A nanobody against ribosomal protein L38

An arginine on a loop just past a helix was the most distinctive residue of this site, because the starting binder met it with both an aspartate and another arginine. It belonged to the target, 60S ribosomal protein L38 from flowering plants (Mesangiospermae).

Target sequence: MPKQIHEIKDFLLTARRKDARSVRIKRTKDAVKFKVRCSRYLYTLCVHDTDKANKLKQSLPPGLNVQEV

Starting nanobody, numbered sequentially and not by an antibody scheme: QVQLVESGGGSVQPGESLRLSCQASGRGVSFDLMAWYRQAPGKQRELVARIFKNGDADYGDSAWGRFTISRDNTRNTVYLQMTSLNVEDTAVYYCNGELVDLGPTIIFGDYWGRGTQVTVSS

Predicted structure:
Amino acid sequence: MPKQIHEIKDFLLTARRKDARSVRIKRTKDAVKFKVRCSRYLYTLCVHDTDKANKLKQSLPPGLNVQEV
Amino acid sequence: QVQLVESGGGSVQPGESLRLSCQASGRGVSFDLMAWYRQAPGKQRELVARIFKNGDADYGDSAWGRFTISRDNTRNTVYLQMTSLNVEDTAVYYCNGELVDLGPTIIFGDYWGRGTQVTVSS
Repeated sequence: MPKQIHEIKDFLLTARRKDARSVRIKRTKDAVKFKVRCSRYLYTLCVHDTDKANKLKQSLPPGLNVQEV
Repeated sequence: QVQLVESGGGSVQPGESLRLSCQASGRGVSFDLMAWYRQAPGKQRELVARIFKNGDADYGDSAWGRFTISRDNTRNTVYLQMTSLNVEDTAVYYCNGELVDLGPTIIFGDYWGRGTQVTVSS
């Protein structure tokens, strides 16, 4: 099920879940979209500030599979 | 310095309801995420429900359709309304609070209560 996350803090906490499997990152002209796959939900965060998006990418848990598409 | 204190556990019969509460003790605590977990004897601890500061909630498989999580941000309190209880819901229920400090170094906090027993038996 898709769910939208509105805060970077909430995305970080979601990506730290034991059932978080992977994160996909897609850069568009207006935003950087982060999607974290958990057992039940696919959570999406849109980040409009490139510097914040880059900091978020660097802050993802080290054991998590991260793919930039 | 921060303690999470669960209350509202007890013994009930199948089909009955219970409401769990968890309050953070300590001044100035503001959790970004609060949650309920449970652990039955011989099983791994599992997520029941979690709720973000903005009120968005998600639920574990065991809770879908029967349980409702809510929170009061001004009191740093989280609630779990449990309905249609059955014997498989017998477990110790744990309150969890998490926070993130987005400074130059990102810092995570993770806090757990001692748990409250819920027993469902005929």

That arginine, target R17, faced the binder's CDR2 loop, while CDR1 and CDR3 lay against the target helix carrying K9, L12, L13 and R16. Every structure and binding change described here was computed, and none was measured.

Trial 1 made the mutation F52→L in the binder's CDR2, where the phenylalanine had rested against target D10. In silico, affinity improved over the starting design, and the mutation was kept. The leucine reached both D10 and L13 of the target, and binder L102 picked up target I8, although a backbone hydrogen bond from binder A57 to target K3 was lost. A branched side chain probably fitted the helix better than a flat ring.

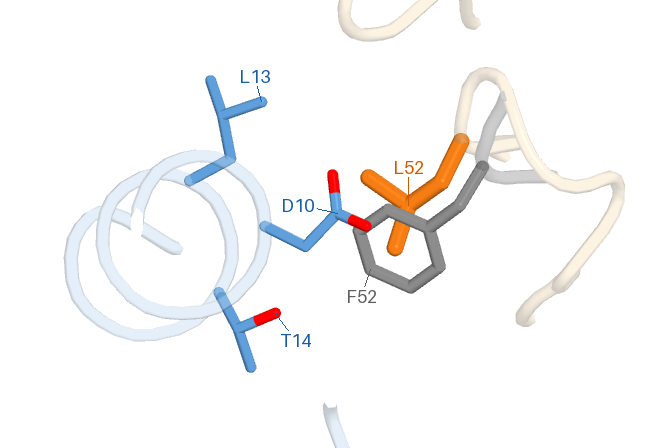
F52→L beside target D10, L13 and T14, with the old side chain gray, the new one orange and target residues blue. Here and below, any dashes link polar atoms that lie close in one sampled model; the discussion ignores those that don't recur across predictions.

Trial 2 combined L102→V and F108→L in CDR3. L102 had touched target I8 and K9, and F108 had covered target L12 and R16. The variant was predicted to associate less readily than the best design so far. L108 retained the ring's partners, but V102 only grazed K9, and binder D61 lost its salt bridge to target R40. The smaller side chains may have buried less surface, though neither was tested alone.

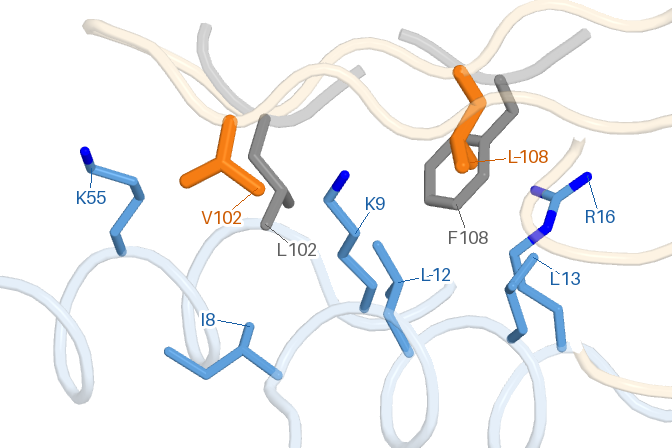
L102→V and F108→L with target I8, K9, L12 and R16.

Trial 3 brought together L52→F, N54→S and T105→I. Binder L52 had lain against target D10 and L13, N54 had brushed D10, and T105 in CDR3 had no lasting partner. The predicted effect on affinity was detrimental. F52 failed to reach L13, and S54 and I105 made no steady contact. Despite regained hydrogen bonds to target K3 and T14, the result was consistent with a preference for leucine at 52, though the other mutations may have contributed.

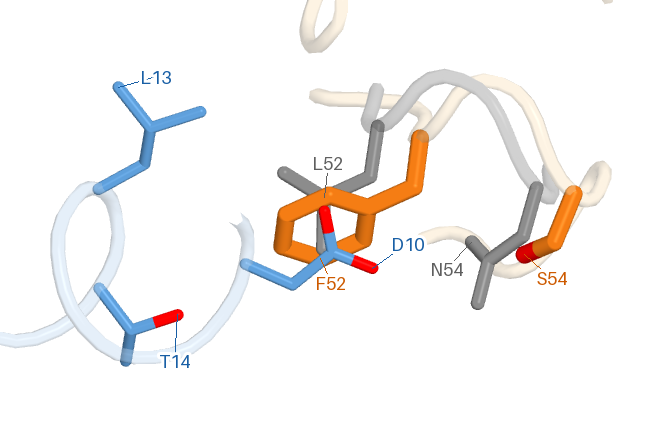
L52→F and N54→S near target D10, L13 and T14.

Trial 4 tested R50→H in CDR2, where the arginine had lain against target R17 despite their shared positive charge. This binder was expected to bind less avidly than the best design so far. Histidine stayed against R17 and hydrogen-bonded to it, but binder L52 lost target L13. That lost packing may have outweighed any relief from repulsion.

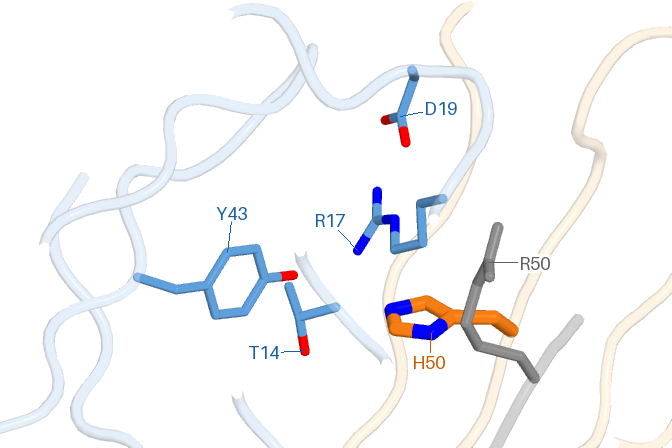
R50→H among target T14, R17, D19 and Y43.

Trial 5 introduced L102→T and F108→R, replacing the CDR3 side chains that covered target I8, K9, L12 and R16. Taking on this pair meant a large predicted loss of binding. The binder could not be placed reliably, so its new contacts were unknown. Polar groups plausibly suited this greasy stretch poorly, especially a positive charge near target R16.

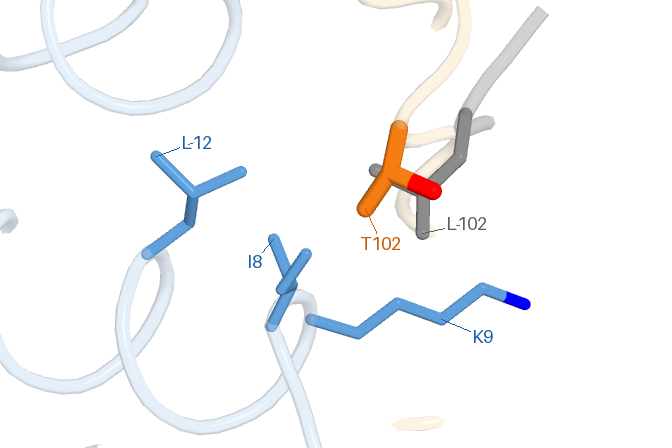
L102→T near target I8, K9 and L12.

Trial 6 tried L102→M alone, at the position resting on target I8 and K9. With methionine, modelled binding was about as tight as in the best design so far, and leucine stayed. M102 touched the same residues, suggesting that another long, nonpolar side chain could do the same job.

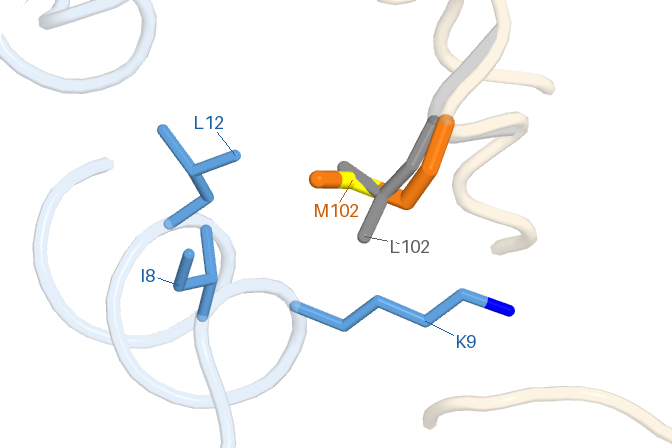
L102→M near target I8, K9 and L12.

Trial 7 changed CDR2 with R50→E, D58→L and Y59→L. R50 had leaned on target R17, D58 had formed a salt bridge with it while sitting near target D19, and the Y59 backbone had hydrogen-bonded to target R40. Computed affinity declined relative to the best design so far. E50 scarcely reached R17, L58 touched it without pairing charges, and binder residues 59, 61 and 64 all let go of R40. A new salt bridge from binder D56 to target K3 apparently could not compensate.

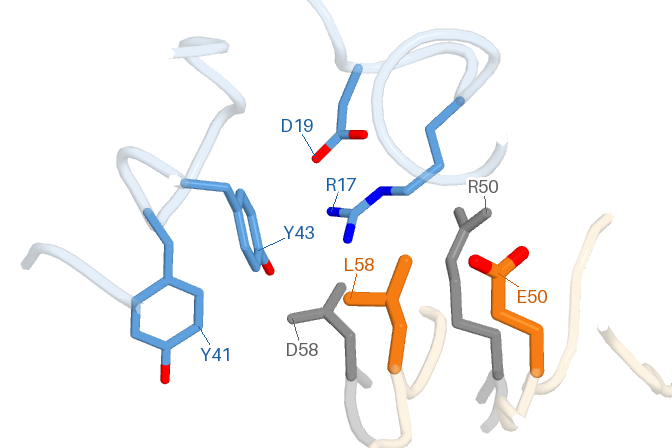
D58→L and R50→E with target R17, D19, Y41 and Y43.

Trial 8 paired I106→G with F108→V in CDR3. I106 had contacted target L12 and K55, and F108 target L12 and R16. The variant was predicted to associate far less readily than the best design so far. No dependable structure of the complex emerged. Removing so much side chain probably uncovered L12, and glycine may also have loosened the loop.

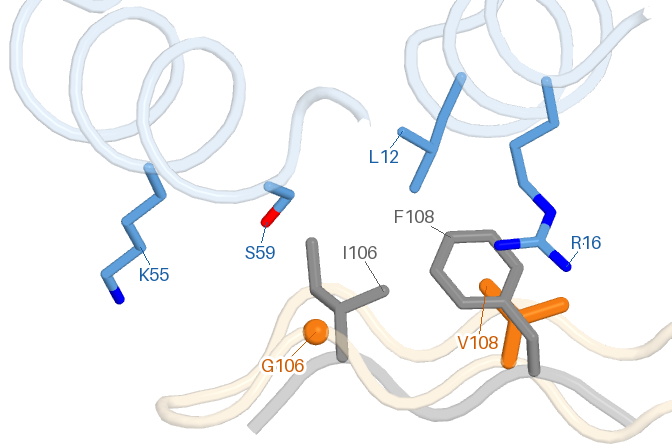
I106→G and F108→V with target L12, R16, K55 and S59.

Trial 9 made R50→Q, replacing the binder arginine alongside target R17. The expected effect on affinity was harmful. Glutamine still lay against R17 without the like charge, and contacts appeared elsewhere, including binder D58 against target Y41. The contacts did not explain this loss.

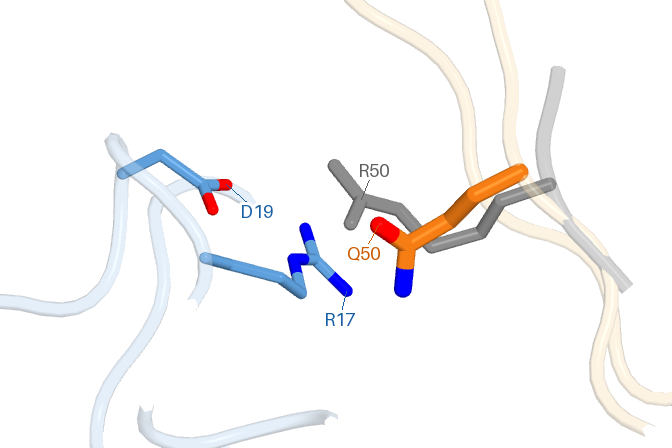
R50→Q beside target R17 and D19.

Trial 10 tried R50→N at the same position facing target R17. This binder was predicted to bind less avidly than the best design so far. Asparagine hardly reached R17, binder L52 lost target L13, and binder V100 lost its backbone hydrogen bond to target K9. Together with histidine and glutamine, it suggested that removing the charge was not enough, and that arginine's long side chain offered something useful here.

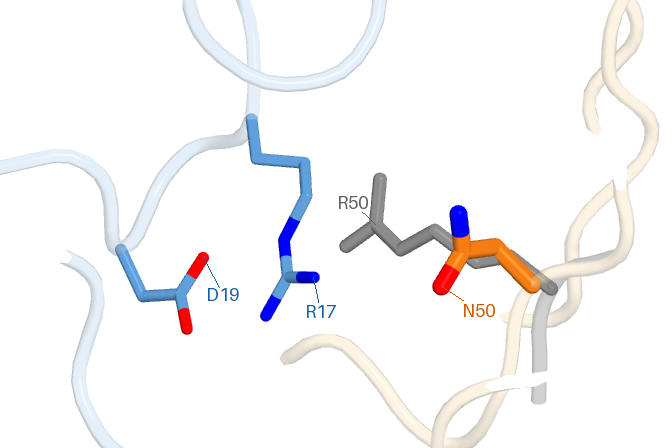
R50→N beside target R17 and D19.

Trial 11 made F108→W, where the binder's phenylalanine covered target L12 and R16. Adopting tryptophan led to a predicted loss of binding. The larger ring kept those partners and added target L13, so the contacts gave no clear reason. Its bulk may have been awkward to accommodate.

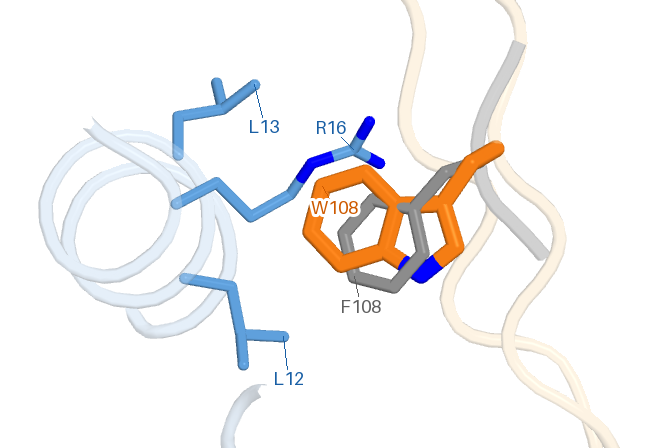
F108→W against target L12, L13 and R16.

Trial 12 combined D58→K and I106→H. Binder D58 had paired with target R17, and I106 had rested on target L12 and K55. Modelled binding was far looser than for the best design so far, and the binder's placement was uncertain. Lysine probably turned attraction to R17 into repulsion, while histidine brought polarity to a nonpolar contact, but their effects could not be separated.

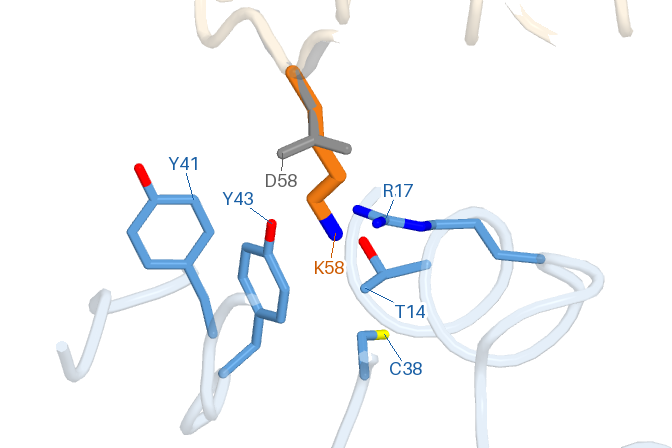
D58→K, laid onto the earlier design's pose, with target T14, R17, Y41 and Y43.

Trial 13 introduced T105→P and D110→A at CDR3 positions that had no lasting contact with the target. In silico, affinity improved over the best design so far, and both mutations were carried forward. Neither new residue engaged the target, and the contacts of binder E98 with target L13 and binder G103 with target K55 disappeared, so contacts did not account for the gain. Proline may have stiffened the loop, or losing the aspartate may have changed how it settled.

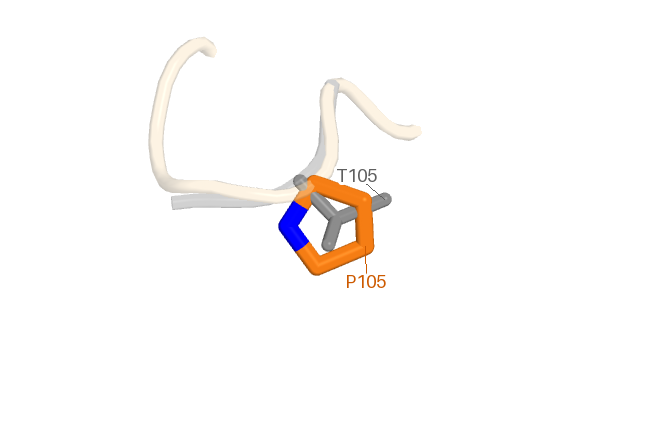
T105→P, with no target residue close enough to draw.

Trial 14 made L33→F in CDR1, L52→T in CDR2 and I106→V in CDR3. On the target, L33 had touched L13, L52 had touched D10 and L13, and I106 had touched L12. The variant was predicted to associate much less readily than the best design so far. F33 reached D10 and L13, but T52 and V106 made only glancing contact. The binder shifted, and its Y59 lost the hydrogen bond to target R40. Redistributing bulk along the helix probably spoiled the fit.

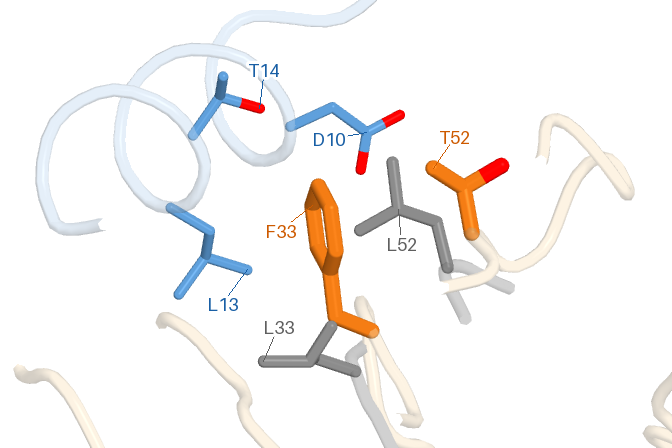
L33→F and L52→T near target D10, L13 and T14.

Trial 15 paired R50→H with N54→S, where the binder had lain against target R17 and brushed target D10, respectively. The computed effect on affinity was strongly detrimental. H50 stayed against R17 and S54 had no steady partner, but the binder shifted and its D58 lost both packing and salt bridge with R17. Losing that anchor was a likely cause, despite a new salt bridge between binder E98 and target R16.

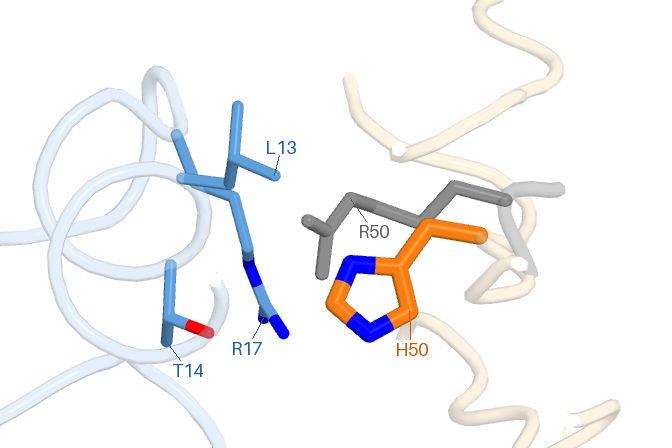
R50→H with target L13, T14 and R17.

Trial 16 made R50→H, N54→S and G109→S. Binder R50 and N54 again started beside target R17 and D10, while G109 in CDR3 had no steady partner. This binder was expected to bind more avidly than the best design so far, and all three mutations were kept. H50 rested on R17, S54 grazed D10, and binder D58 kept its salt bridge while gaining target Y41. Binder D56 paired with target K3, and F108 extended to target L13. Only G109→S distinguished this variant from the previous one, so it made the difference in this setting. Since serine made no steady contact itself, it may have restrained the backbone next to F108.

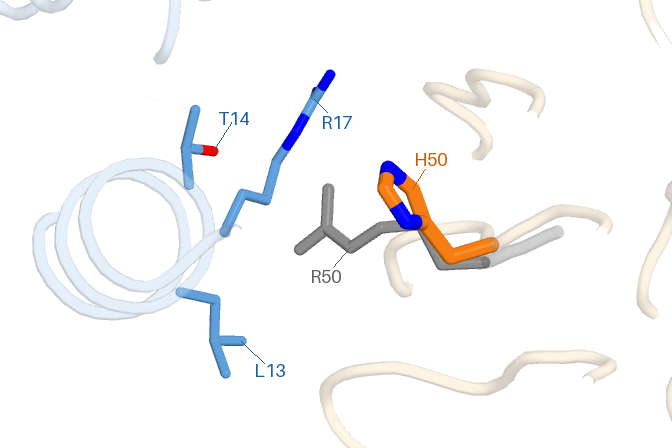
R50→H near target L13, T14 and R17.

Trial 17 introduced H50→D and F108→D. Binder H50 had contacted target R17, and F108 had spanned target L12, L13 and R16. Taking on these aspartates brought a large predicted loss of binding, with no trustworthy arrangement of the complex. Although both positions had faced arginines, short charged side chains probably could not replace the packing of rings.

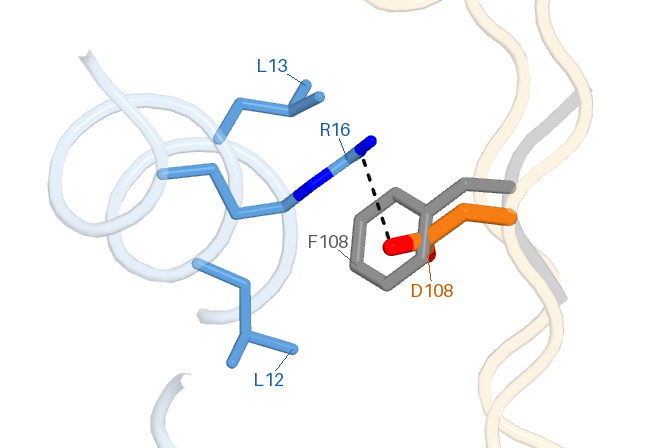
F108→D with target L12, L13 and R16.

Trial 18 combined G55→I, at a CDR2 position without steady contact, and F108→V, at the ring covering target L12, L13 and R16. Predicted binding was looser than for the best design so far. I55 found no partner, V108 kept L12 and R16 but missed L13, and binder I106 lost target L12. Valine was probably too small, though replacing the glycine may also have strained CDR2.

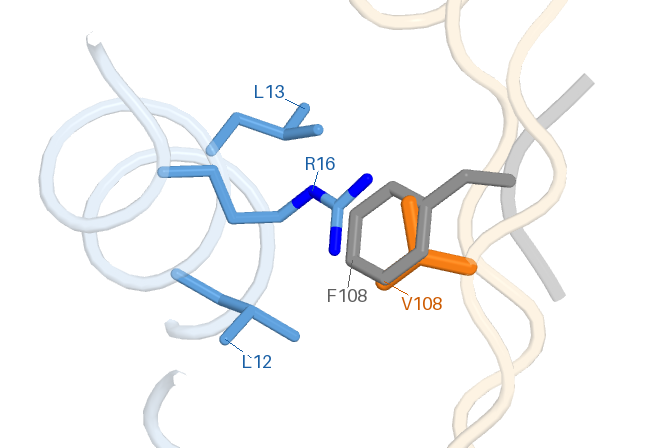
F108→V with target L12, L13 and R16.

The best design overall came from trial 16. It carried R50→H, F52→L, N54→S, T105→P, G109→S and D110→A, and was predicted to bind far better than the start, with a confidently modelled interface.

Final sequence: QVQLVESGGGSVQPGESLRLSCQASGRGVSFDLMAWYRQAPGKQRELVAHILKSGDADYGDSAWGRFTISRDNTRNTVYLQMTSLNVEDTAVYYCNGELVDLGPPIIFSAYWGRGTQVTVSS

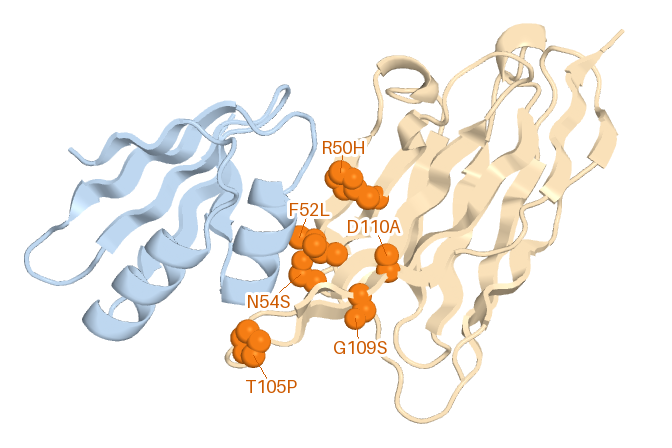
The final complex, with the target pale blue, the binder pale orange and side chains that differ from the start as orange spheres.

The predictions favored a nonpolar cover for the target helix, supplied by binder L33, L52, V100, L102, I106 and F108. Leucine suited position 52, leucine or methionine suited 102, and every variant that replaced I106 or F108 fared worse. Around this core they favored aspartates facing the target's positive charges: binder D32 with target K9, D56 with K3, D58 with R17 and R40, and D61 with R40. Binder Y59 and W64 also held target R40.

At binder position 50, the predictions favored a side chain able to lie against target R17, either arginine or, in the design that also carried S54 and S109, histidine. They also rewarded some CDR3 mutations outside the contact surface, perhaps through loop shape. The things to avoid were combinations that shrank the nonpolar cover or made it polar, tryptophan at 108, and changes that separated binder D58 from target R17.